# Side-chain substitutions in a nanobody against an HNH endonuclease

The target was an HNH endonuclease from the Terrabacteria group, possibly a single domain of it: MPMNRDLYPSNWKDIALAVKQGVKWRCEHCDRPCRRPKEDWAAFRDRLLNEEDYNWYAETADEVSDDSGLATLVERPQRFTLTVAHLDHDPSNCDRSNLKALCSGCHLAYDAEHHRKNATATRYRRREERGQLSFLAPP

The starting nanobody, numbered sequentially along its chain, was: QLQLVESGGGLVQAGGSMRLSCAASGFTSLTIMGWHRQAPGKQRELVAKIAGDDTYYDDSVKGRFTISRDNTKNTVYLQMNSLKVEDTAVYYCAAYQREGGEILEYWGQGTQVTVSS

Backbone model:
Amino acid sequence: MPMNRDLYPSNWKDIALAVKQGVKWRCEHCDRPCRRPKEDWAAFRDRLLNEEDYNWYAETADEVSDDSGLATLVERPQRFTLTVAHLDHDPSNCDRSNLKALCSGCHLAYDAEHHRKNATATRYRRREERGQLSFLAPP
Amino acid sequence: QLQLVESGGGLVQAGGSMRLSCAASGFTSLTIMGWHRQAPGKQRELVAKIAGDDTYYDDSVKGRFTISRDNTKNTVYLQMNSLKVEDTAVYYCAAYQREGGEILEYWGQGTQVTVSS
């Protein structure tokens, strides 16, 4: 099977960067600030504190209790990664109207809704084809 | 509920040092704790803040002031060195804590710091 990259134009990285820059590195769904290119995790947290984005700063980590009840801090840098979603789920359609910059969480939620809508149709096809390989995959 | 009590203020000569303490109950390592000051006739301004291991300082105090916290005593400190007359102000401890999806602000009563020449 060819790699999924063959479905993207060769200039996809430039297109995605332009979209992310156009939204000033904020999620278009939840307005979450995201890490910019070459901004390491410490620099990003400093930016949140300096800009008084305290609600978002509180999401940079979780407190997790271990088996003894001792709380530890687990950092969540992936929450602040900006991606670009194709609204019609066709990687070859890079019209700006089909592109939305979403943080990792909003992108997963968008894809999960798409997969839920397709699961009913896929269940009928999978009964005929005897596989489950594609029902979580993008079209 | 977070409660804040400052201590350590008073009179000090220019060039001297002083440490402010802010005892707090109920904060976590993600609670943003900080110090603000208000000089006579001026608006209150941020001096320093700390969250986890992350610190921020106003440019006017960098290299002279150090903010730290001791989670075992639930206390935040402001070590003030090389004090200047313009550091004279009421210093307030503040905390910003996420509760129920929003950030709530908590303030202490303030402690006077007076730097004499």
């Amino acid at each position: 099977m060819p790699m999924n990259r063959d479905l993207y134009p060769s200039n996809w990285k430039d297109i995605a960067l332009a979209v992310k820059q156009g939204v000033k590195w904020r999620c278009e769904h939840c307005d979450r600030p995201c890490r910019r290119p070459k901004e390491d995790w410490a620099a990003f947290r400093d930016r949140l504190l300096n800009e008084e984005d305290y609600n978002w700063y509180a999401e940079t980590a979780d407190e997790v209790s271990d088996d003894s009840g001792l709380a530890t801090l687990v950092e969540r840098p992936q929450r602040f990664t900006l991606t670009v979603a194709h609204l019609d789920h066709d990687p070859s359609n890079c019209d700006r109207s089909n592109l939305k910059a979403l943080c990792s969480g909003c992108h997963l939620a968008y894809d999960a809704e798409h997969h839920r809508k397709n699961a009913t149709a896929t269940r009928y096809r999978r009964r005929e084809e005897r596989g489950q390989l594609s029902f979580l995959a993008p079209p | 509920q977070l409660q804040l009590v400052e201590s350590g203020g008073g009179l000090v000569q220019a060039g001297g040092s002083m440490r402010l303490s802010c005892a707090a109950s109920g904060f976590t390592s993600l609670t943003i704790m900080g110090w603000h000051r208000q000089a006579p006739g001026k608006q209150r301004e941020l001096v320093a803040k700390i969250a986890g291991d992350d610190t921020y300082y106003d440019d006017s105090v960098k290299g002279r002031f150090t903010i730290s916290r001791d989670n075992t005593k639930n206390t935040v400190y402001l070590q003030m060195n090389s004090l200047k007359v313009e550091d004279t102000a009421v210093y307030y401890c503040a905390a910003y804590q996420r509760e129920g999806g929003e950030i709530l602000e908590y303030w202490g009563q303030g402690t006077q710091v007076t730097v004499s020449s």

Every structure here, and every gain, loss or lack of change in binding, was computed rather than measured.

## CDR1 and CDR3 around target Y54

The first step, I32R, replaced a CDR1 isoleucine that rested against target Y54 and Y57. The binder bearing it was predicted to stick far worse than the template, meaning the best design so far. No reliable pose emerged, but a long, charged side chain probably fitted poorly against these rings.

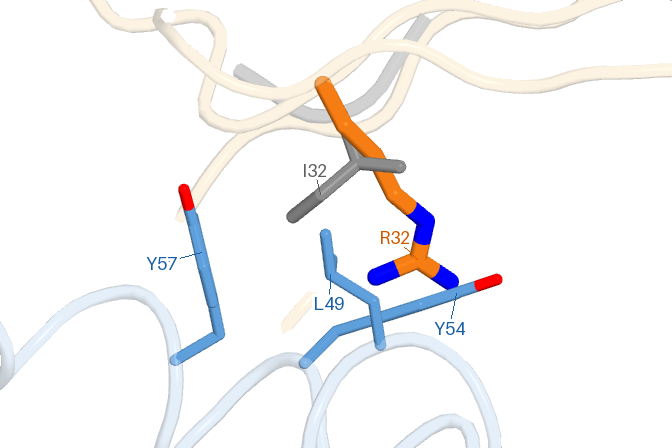
I32R laid onto the template's pose, with the old side chain gray, the new one orange and target L49, Y54 and Y57 blue. Here and below, any dashes link polar atoms that lie close in one sampled model; the text goes by what most predictions agree on, which may be fewer bonds.

I103W changed a CDR3 residue that touched target Y54 and N55. This binder underperformed the template in the prediction. Its placement was uncertain, though tryptophan may have been too bulky for the site.

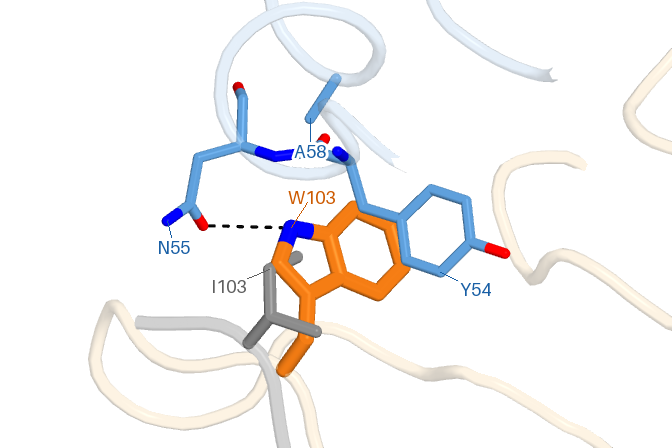
I103W beside target Y54, N55 and A58.

I32F returned to the isoleucine lying against target Y54 and Y57. It greatly weakened predicted binding and left no dependable pose. Since phenylalanine is nonpolar, size or shape seemed to matter here beyond any effect of charge.

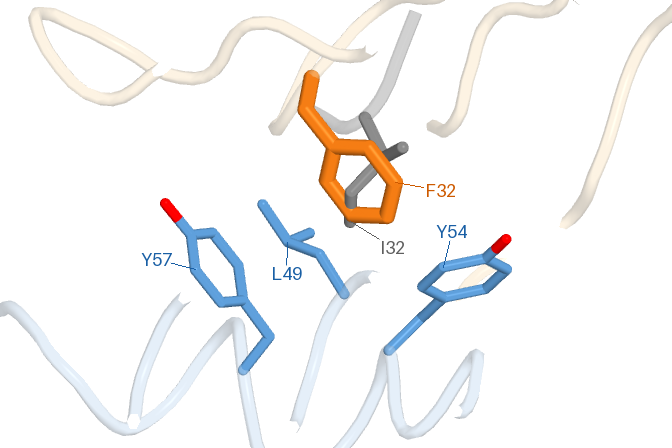
I32F with target L49, Y54 and Y57.

## The loops along target Y57 to A61

A51I/D54L/R98Q altered CDR2 and CDR3 together. Binder A51 had lain against target Y57 and hydrogen-bonded to it through the backbone. Binder D54 had a salt bridge to target R45, a hydrogen bond to Y57 and contact with L49, while binder R98 touched target A58 and paired with E59. The variant was expected to hold the target far less well than the template. It could not be placed reliably, and although neither salt bridge could have survived, no single substitution could be blamed.

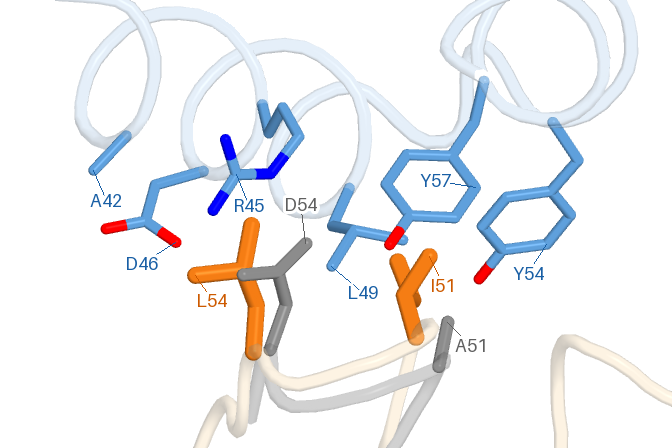
A51I and D54L laid onto the template's pose, near target R45, D46, L49 and Y57.

R98N changed only the arginine that met target A58 and E59. The modelled binder fell far short of the template, with no clear pose. A likely cause was that CDR3 lost its positive charge near an acidic part of the target, with nothing to replace it.

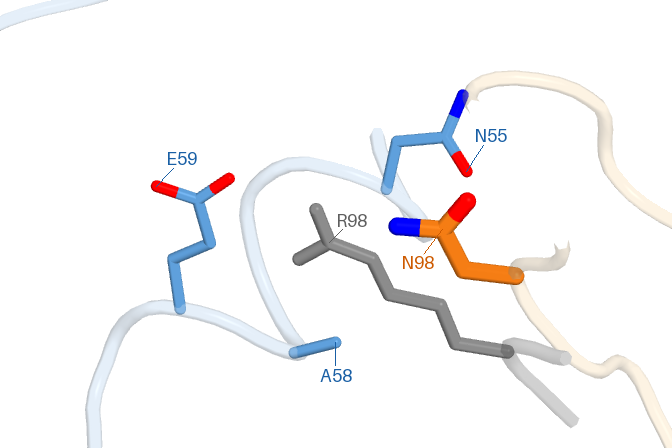
R98N with target N55, A58 and E59.

A51V enlarged the alanine nestled against target Y57. It sharply weakened computed binding. The pose was unresolved, but a branched side chain may have prevented the close approach needed for the backbone hydrogen bond, which would also fit the earlier variant containing A51I.

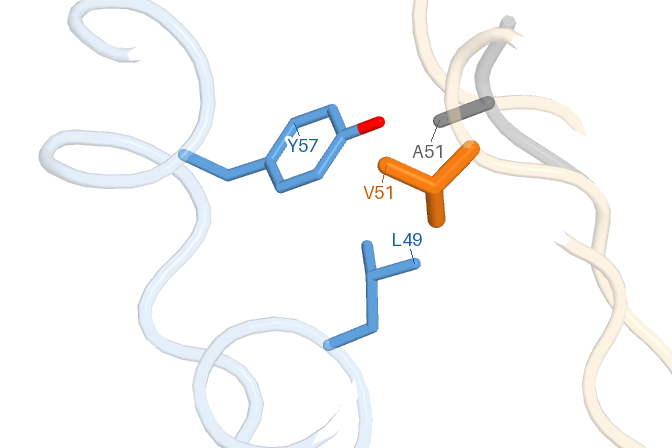
A51V laid onto the template's pose, beside target L49 and Y57.

L30Y replaced the CDR1 leucine that contacted target A61 and L73. The binder bearing it was predicted to stick less well than the template. No trustworthy pose was found, though this small nonpolar patch plausibly suited leucine better than a larger ring with a polar tip.

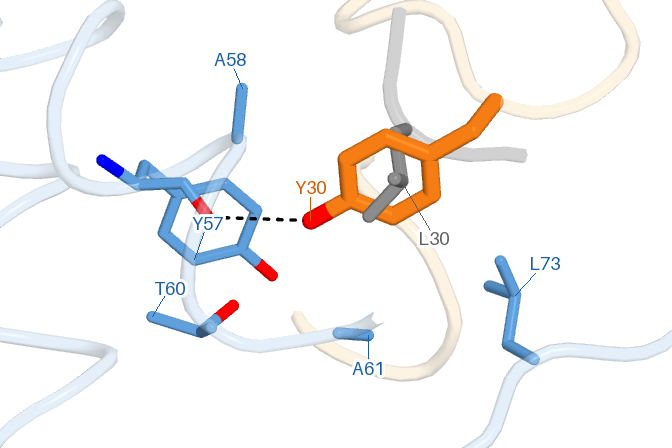
L30Y near target Y57, A61 and L73.

## The target surface from D46 to Y54

Y96F removed the hydroxyl from a CDR3 tyrosine that leaned on target Y54. The binder outperformed the template in the prediction and took its place. F96 kept the Y54 contact, while binder S29 gained a hydrogen bond to target E63 and binder I32 lost touch with target Y57. The hydroxyl may have been costly to bury, or its removal may have let the binder settle differently.

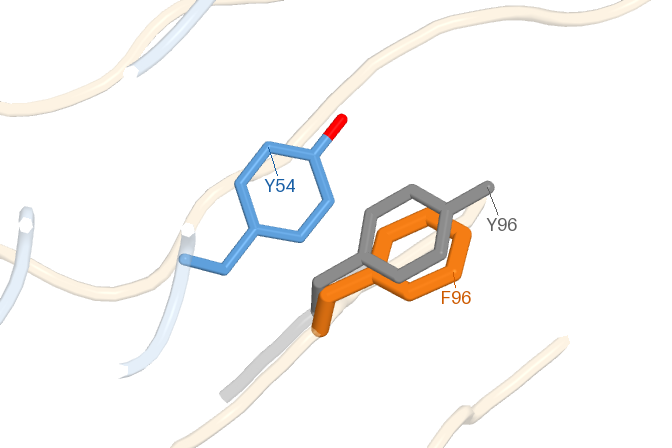
Y96F against target Y54.

Y56K replaced a CDR2 tyrosine that, in this template, touched and hydrogen-bonded to target N50. It strengthened predicted binding and was carried forward with Y96F. K56 kept a hydrogen bond to target N50, lay against L49 and formed a salt bridge with D46. Binder D54 also no longer sat close to the like charge of target D46, so better charge matching probably explained the gain.

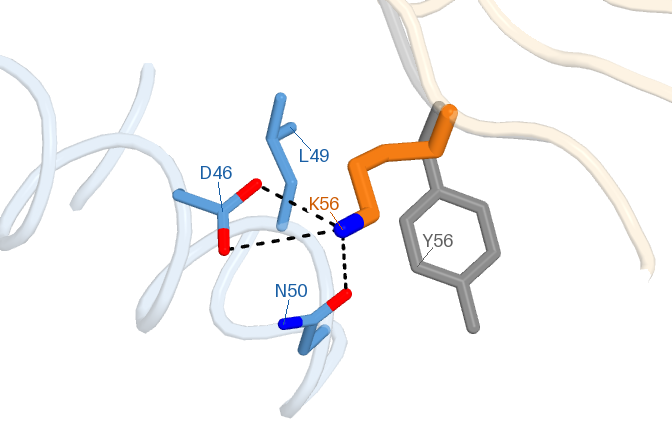
Y56K with target D46, L49 and N50.

K49M changed a CDR2 lysine that touched target L49 and hydrogen-bonded to both its backbone and target Y54. This binder was expected to adhere less well than the template. M49 retained the L49 contact but neither hydrogen bond. Binder I32 gained contact with target L49 and Y57, while binder K56 no longer rested against target D46. The added nonpolar contact apparently could not replace the lysine's polar bonds.

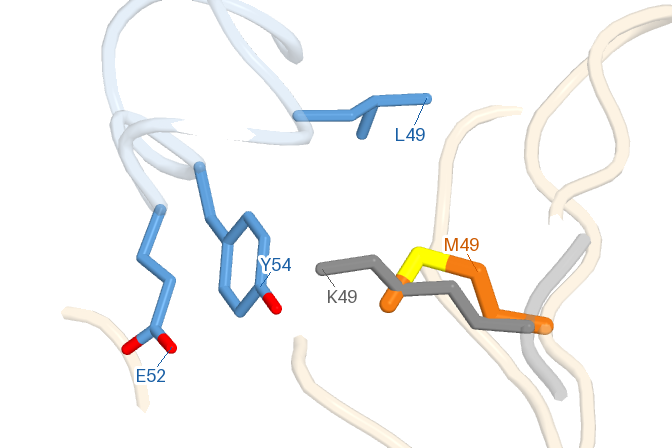
K49M near target L49, E52 and Y54.

## CDR3 and the target stretch from Y54 to D62

Q97G removed a CDR3 side chain that had no consistent contact with the target. The computed binder performed far below the template and had no reliable pose. Contacts did not explain this, although glycine may have made the loop too flexible.

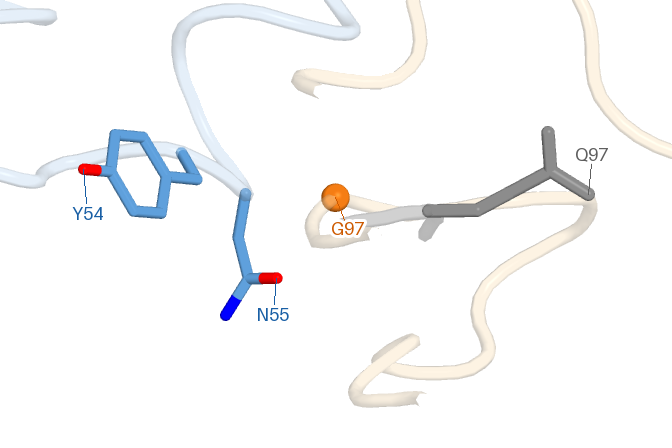
Q97G near target Y54 and N55.

I103P replaced the isoleucine resting on target Y54 and N55. It severely weakened predicted binding, leaving the pose uncertain. Proline restricts the backbone and lacks an amide hydrogen, so it may have distorted CDR3. Together with I103W, this suggested a need for something shaped like isoleucine.

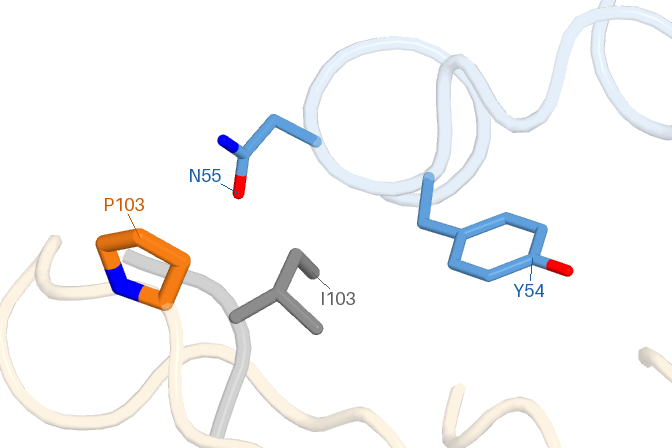
I103P beside target Y54 and N55.

The next step combined I32V/R98G/E99R. In the template, binder I32 touched target Y54, binder R98 contacted target N55 and A58 and formed a salt bridge with E59, and binder E99 had no steady partner. The variant was predicted to stick better than the template, and all three substitutions were carried forward.

The smaller V32 met target L49, Y54 and Y57, while G98 only grazed the surface. R99 lay along target A58 and E59, hydrogen-bonded to the A58 backbone and formed a salt bridge with D62, though it also approached the positive R79. Elsewhere, binder K49 settled against target Y54, and binder D54 lost contact with target L49. Moving the arginine and removing a negative charge plausibly suited this acidic stretch, but the step could not separate the contributions.

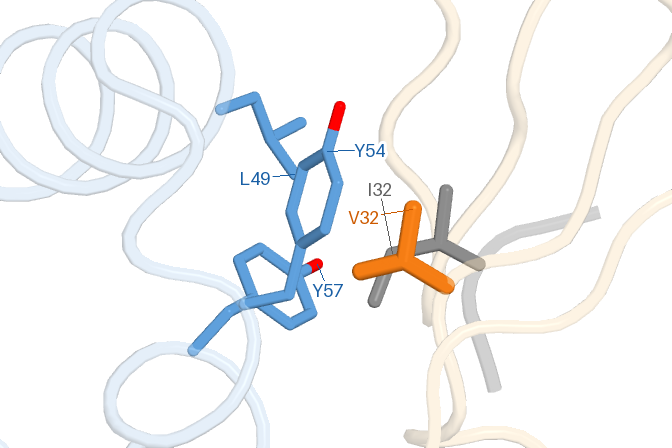
I32V with target L49, Y54 and Y57.

F96M exchanged the ring lying against target Y54 for a flexible chain. In the prediction, this binder greatly underperformed the template. M96 still touched Y54, but the pose shifted. A flat, rigid ring, which tyrosine and phenylalanine both provided, may have helped orient the binder.

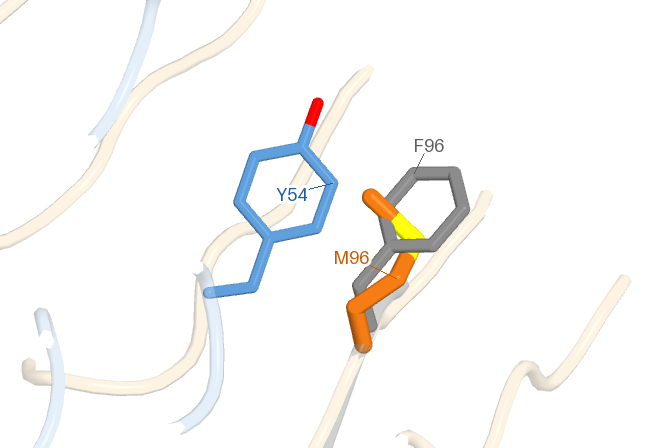
F96M against target Y54.

## CDR2 and CDR3 around target Y57

G52A added a methyl group to a CDR2 residue that only brushed target Y57 and L73. It left predicted binding about unchanged, and the template was kept. A52 made the same faint contacts, while binder G100 gained a backbone hydrogen bond to target N55. The methyl seemed to fit without adding useful packing.

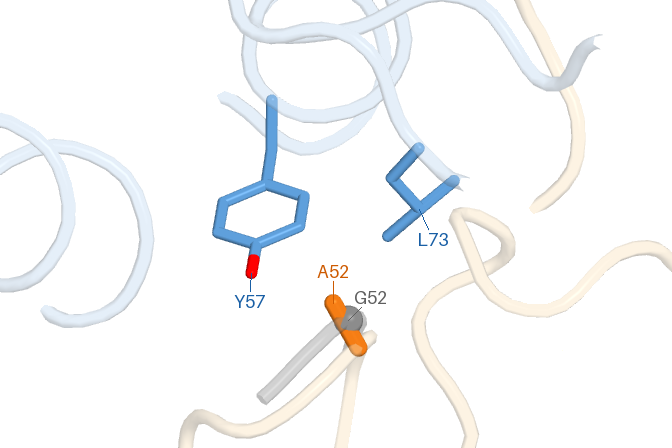
G52A near target Y57 and L73.

D54V replaced the aspartate that formed a salt bridge with target R45 and a hydrogen bond with Y57. The binder bearing it was expected to stick far worse than the template. V54 touched only target L49, and binder K56 lost its hydrogen bond to target N50. Binder D53 took over the pairing with R45, apparently without making up the loss. Like the variant containing D54L, this suggested that a nonpolar side chain could not stand in for the carboxylate.

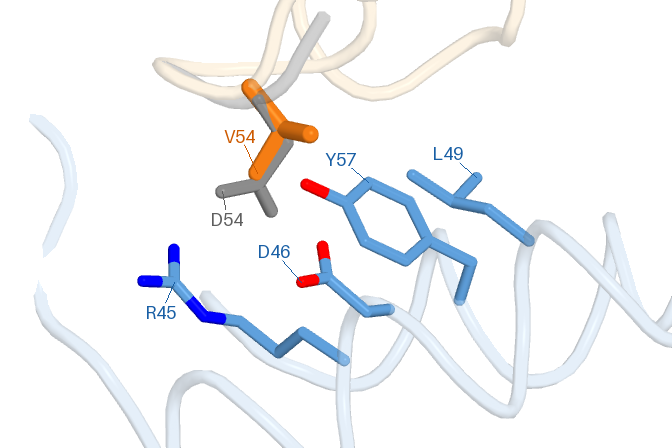
D54V with target R45, D46, L49 and Y57.

G98R restored the original arginine in place of a glycine that skimmed target Y54, N55 and A58. The modelled binder underperformed the template. R98 touched target N55 and made a backbone hydrogen bond to it, but did not recover the salt bridge with E59, and binder K49 lost its packing against target Y54. With R99 present, a neighboring arginine may have crowded or repelled it.

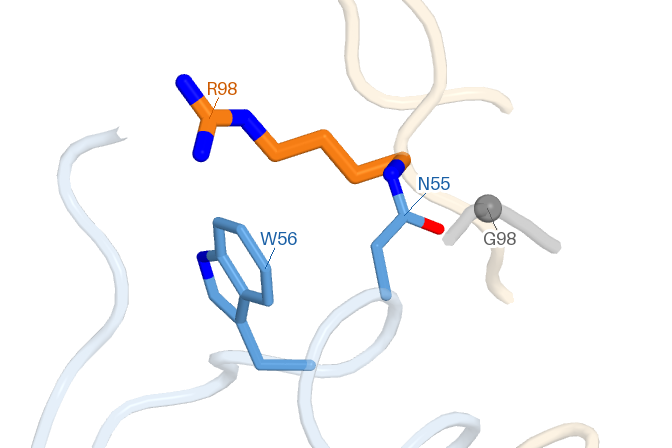
G98R near target N55 and W56, with the template laid onto the new pose.

## The interface as a whole

The best design carried I32V/Y56K/Y96F/R98G/E99R. It was predicted to bind far better than the starting nanobody, with moderate confidence in the modelled interface.

Its sequence was: QLQLVESGGGLVQAGGSMRLSCAASGFTSLTVMGWHRQAPGKQRELVAKIAGDDTKYDDSVKGRFTISRDNTKNTVYLQMNSLKVEDTAVYYCAAFQGRGGEILEYWGQGTQVTVSS

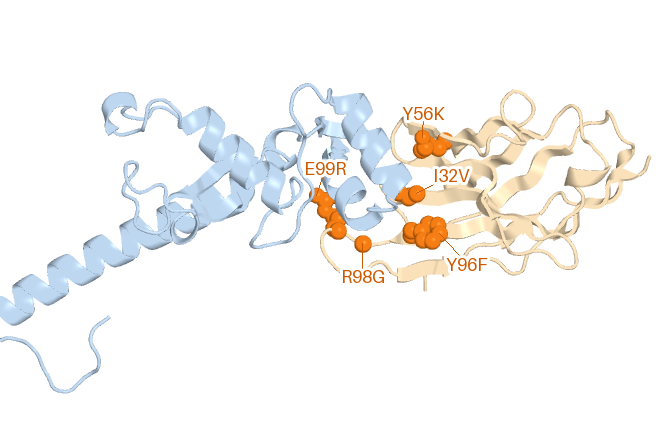
The final complex, with the target pale blue, the binder pale orange and the side chains that differ from the start as orange spheres.

The predictions favored a closely fitted nonpolar center against target L49, Y54 and Y57. On the binder, that meant a compact aliphatic residue at 32, alanine at 51, phenylalanine at 96 and isoleucine at 103, with leucine at 30 covering target A61 and L73.

Around that center, they favored well-placed polar partners: binder K49 for hydrogen bonds to target Y54 and the L49 backbone, binder D54 for target R45 and Y57, and binder K56 for target D46 and N50. CDR3 did best with a single arginine facing target E59 and D62, placed in the best design at 99 beside a glycine at 98.

The changes they disfavored were added bulk at binder positions 30, 32, 51 and 103, nonpolar replacements at 49 and 54, and loss of the ring at 96. Glycine at 97 and proline at 103 also fared very poorly, suggesting that the shape of CDR3 needed preserving along with its contacts.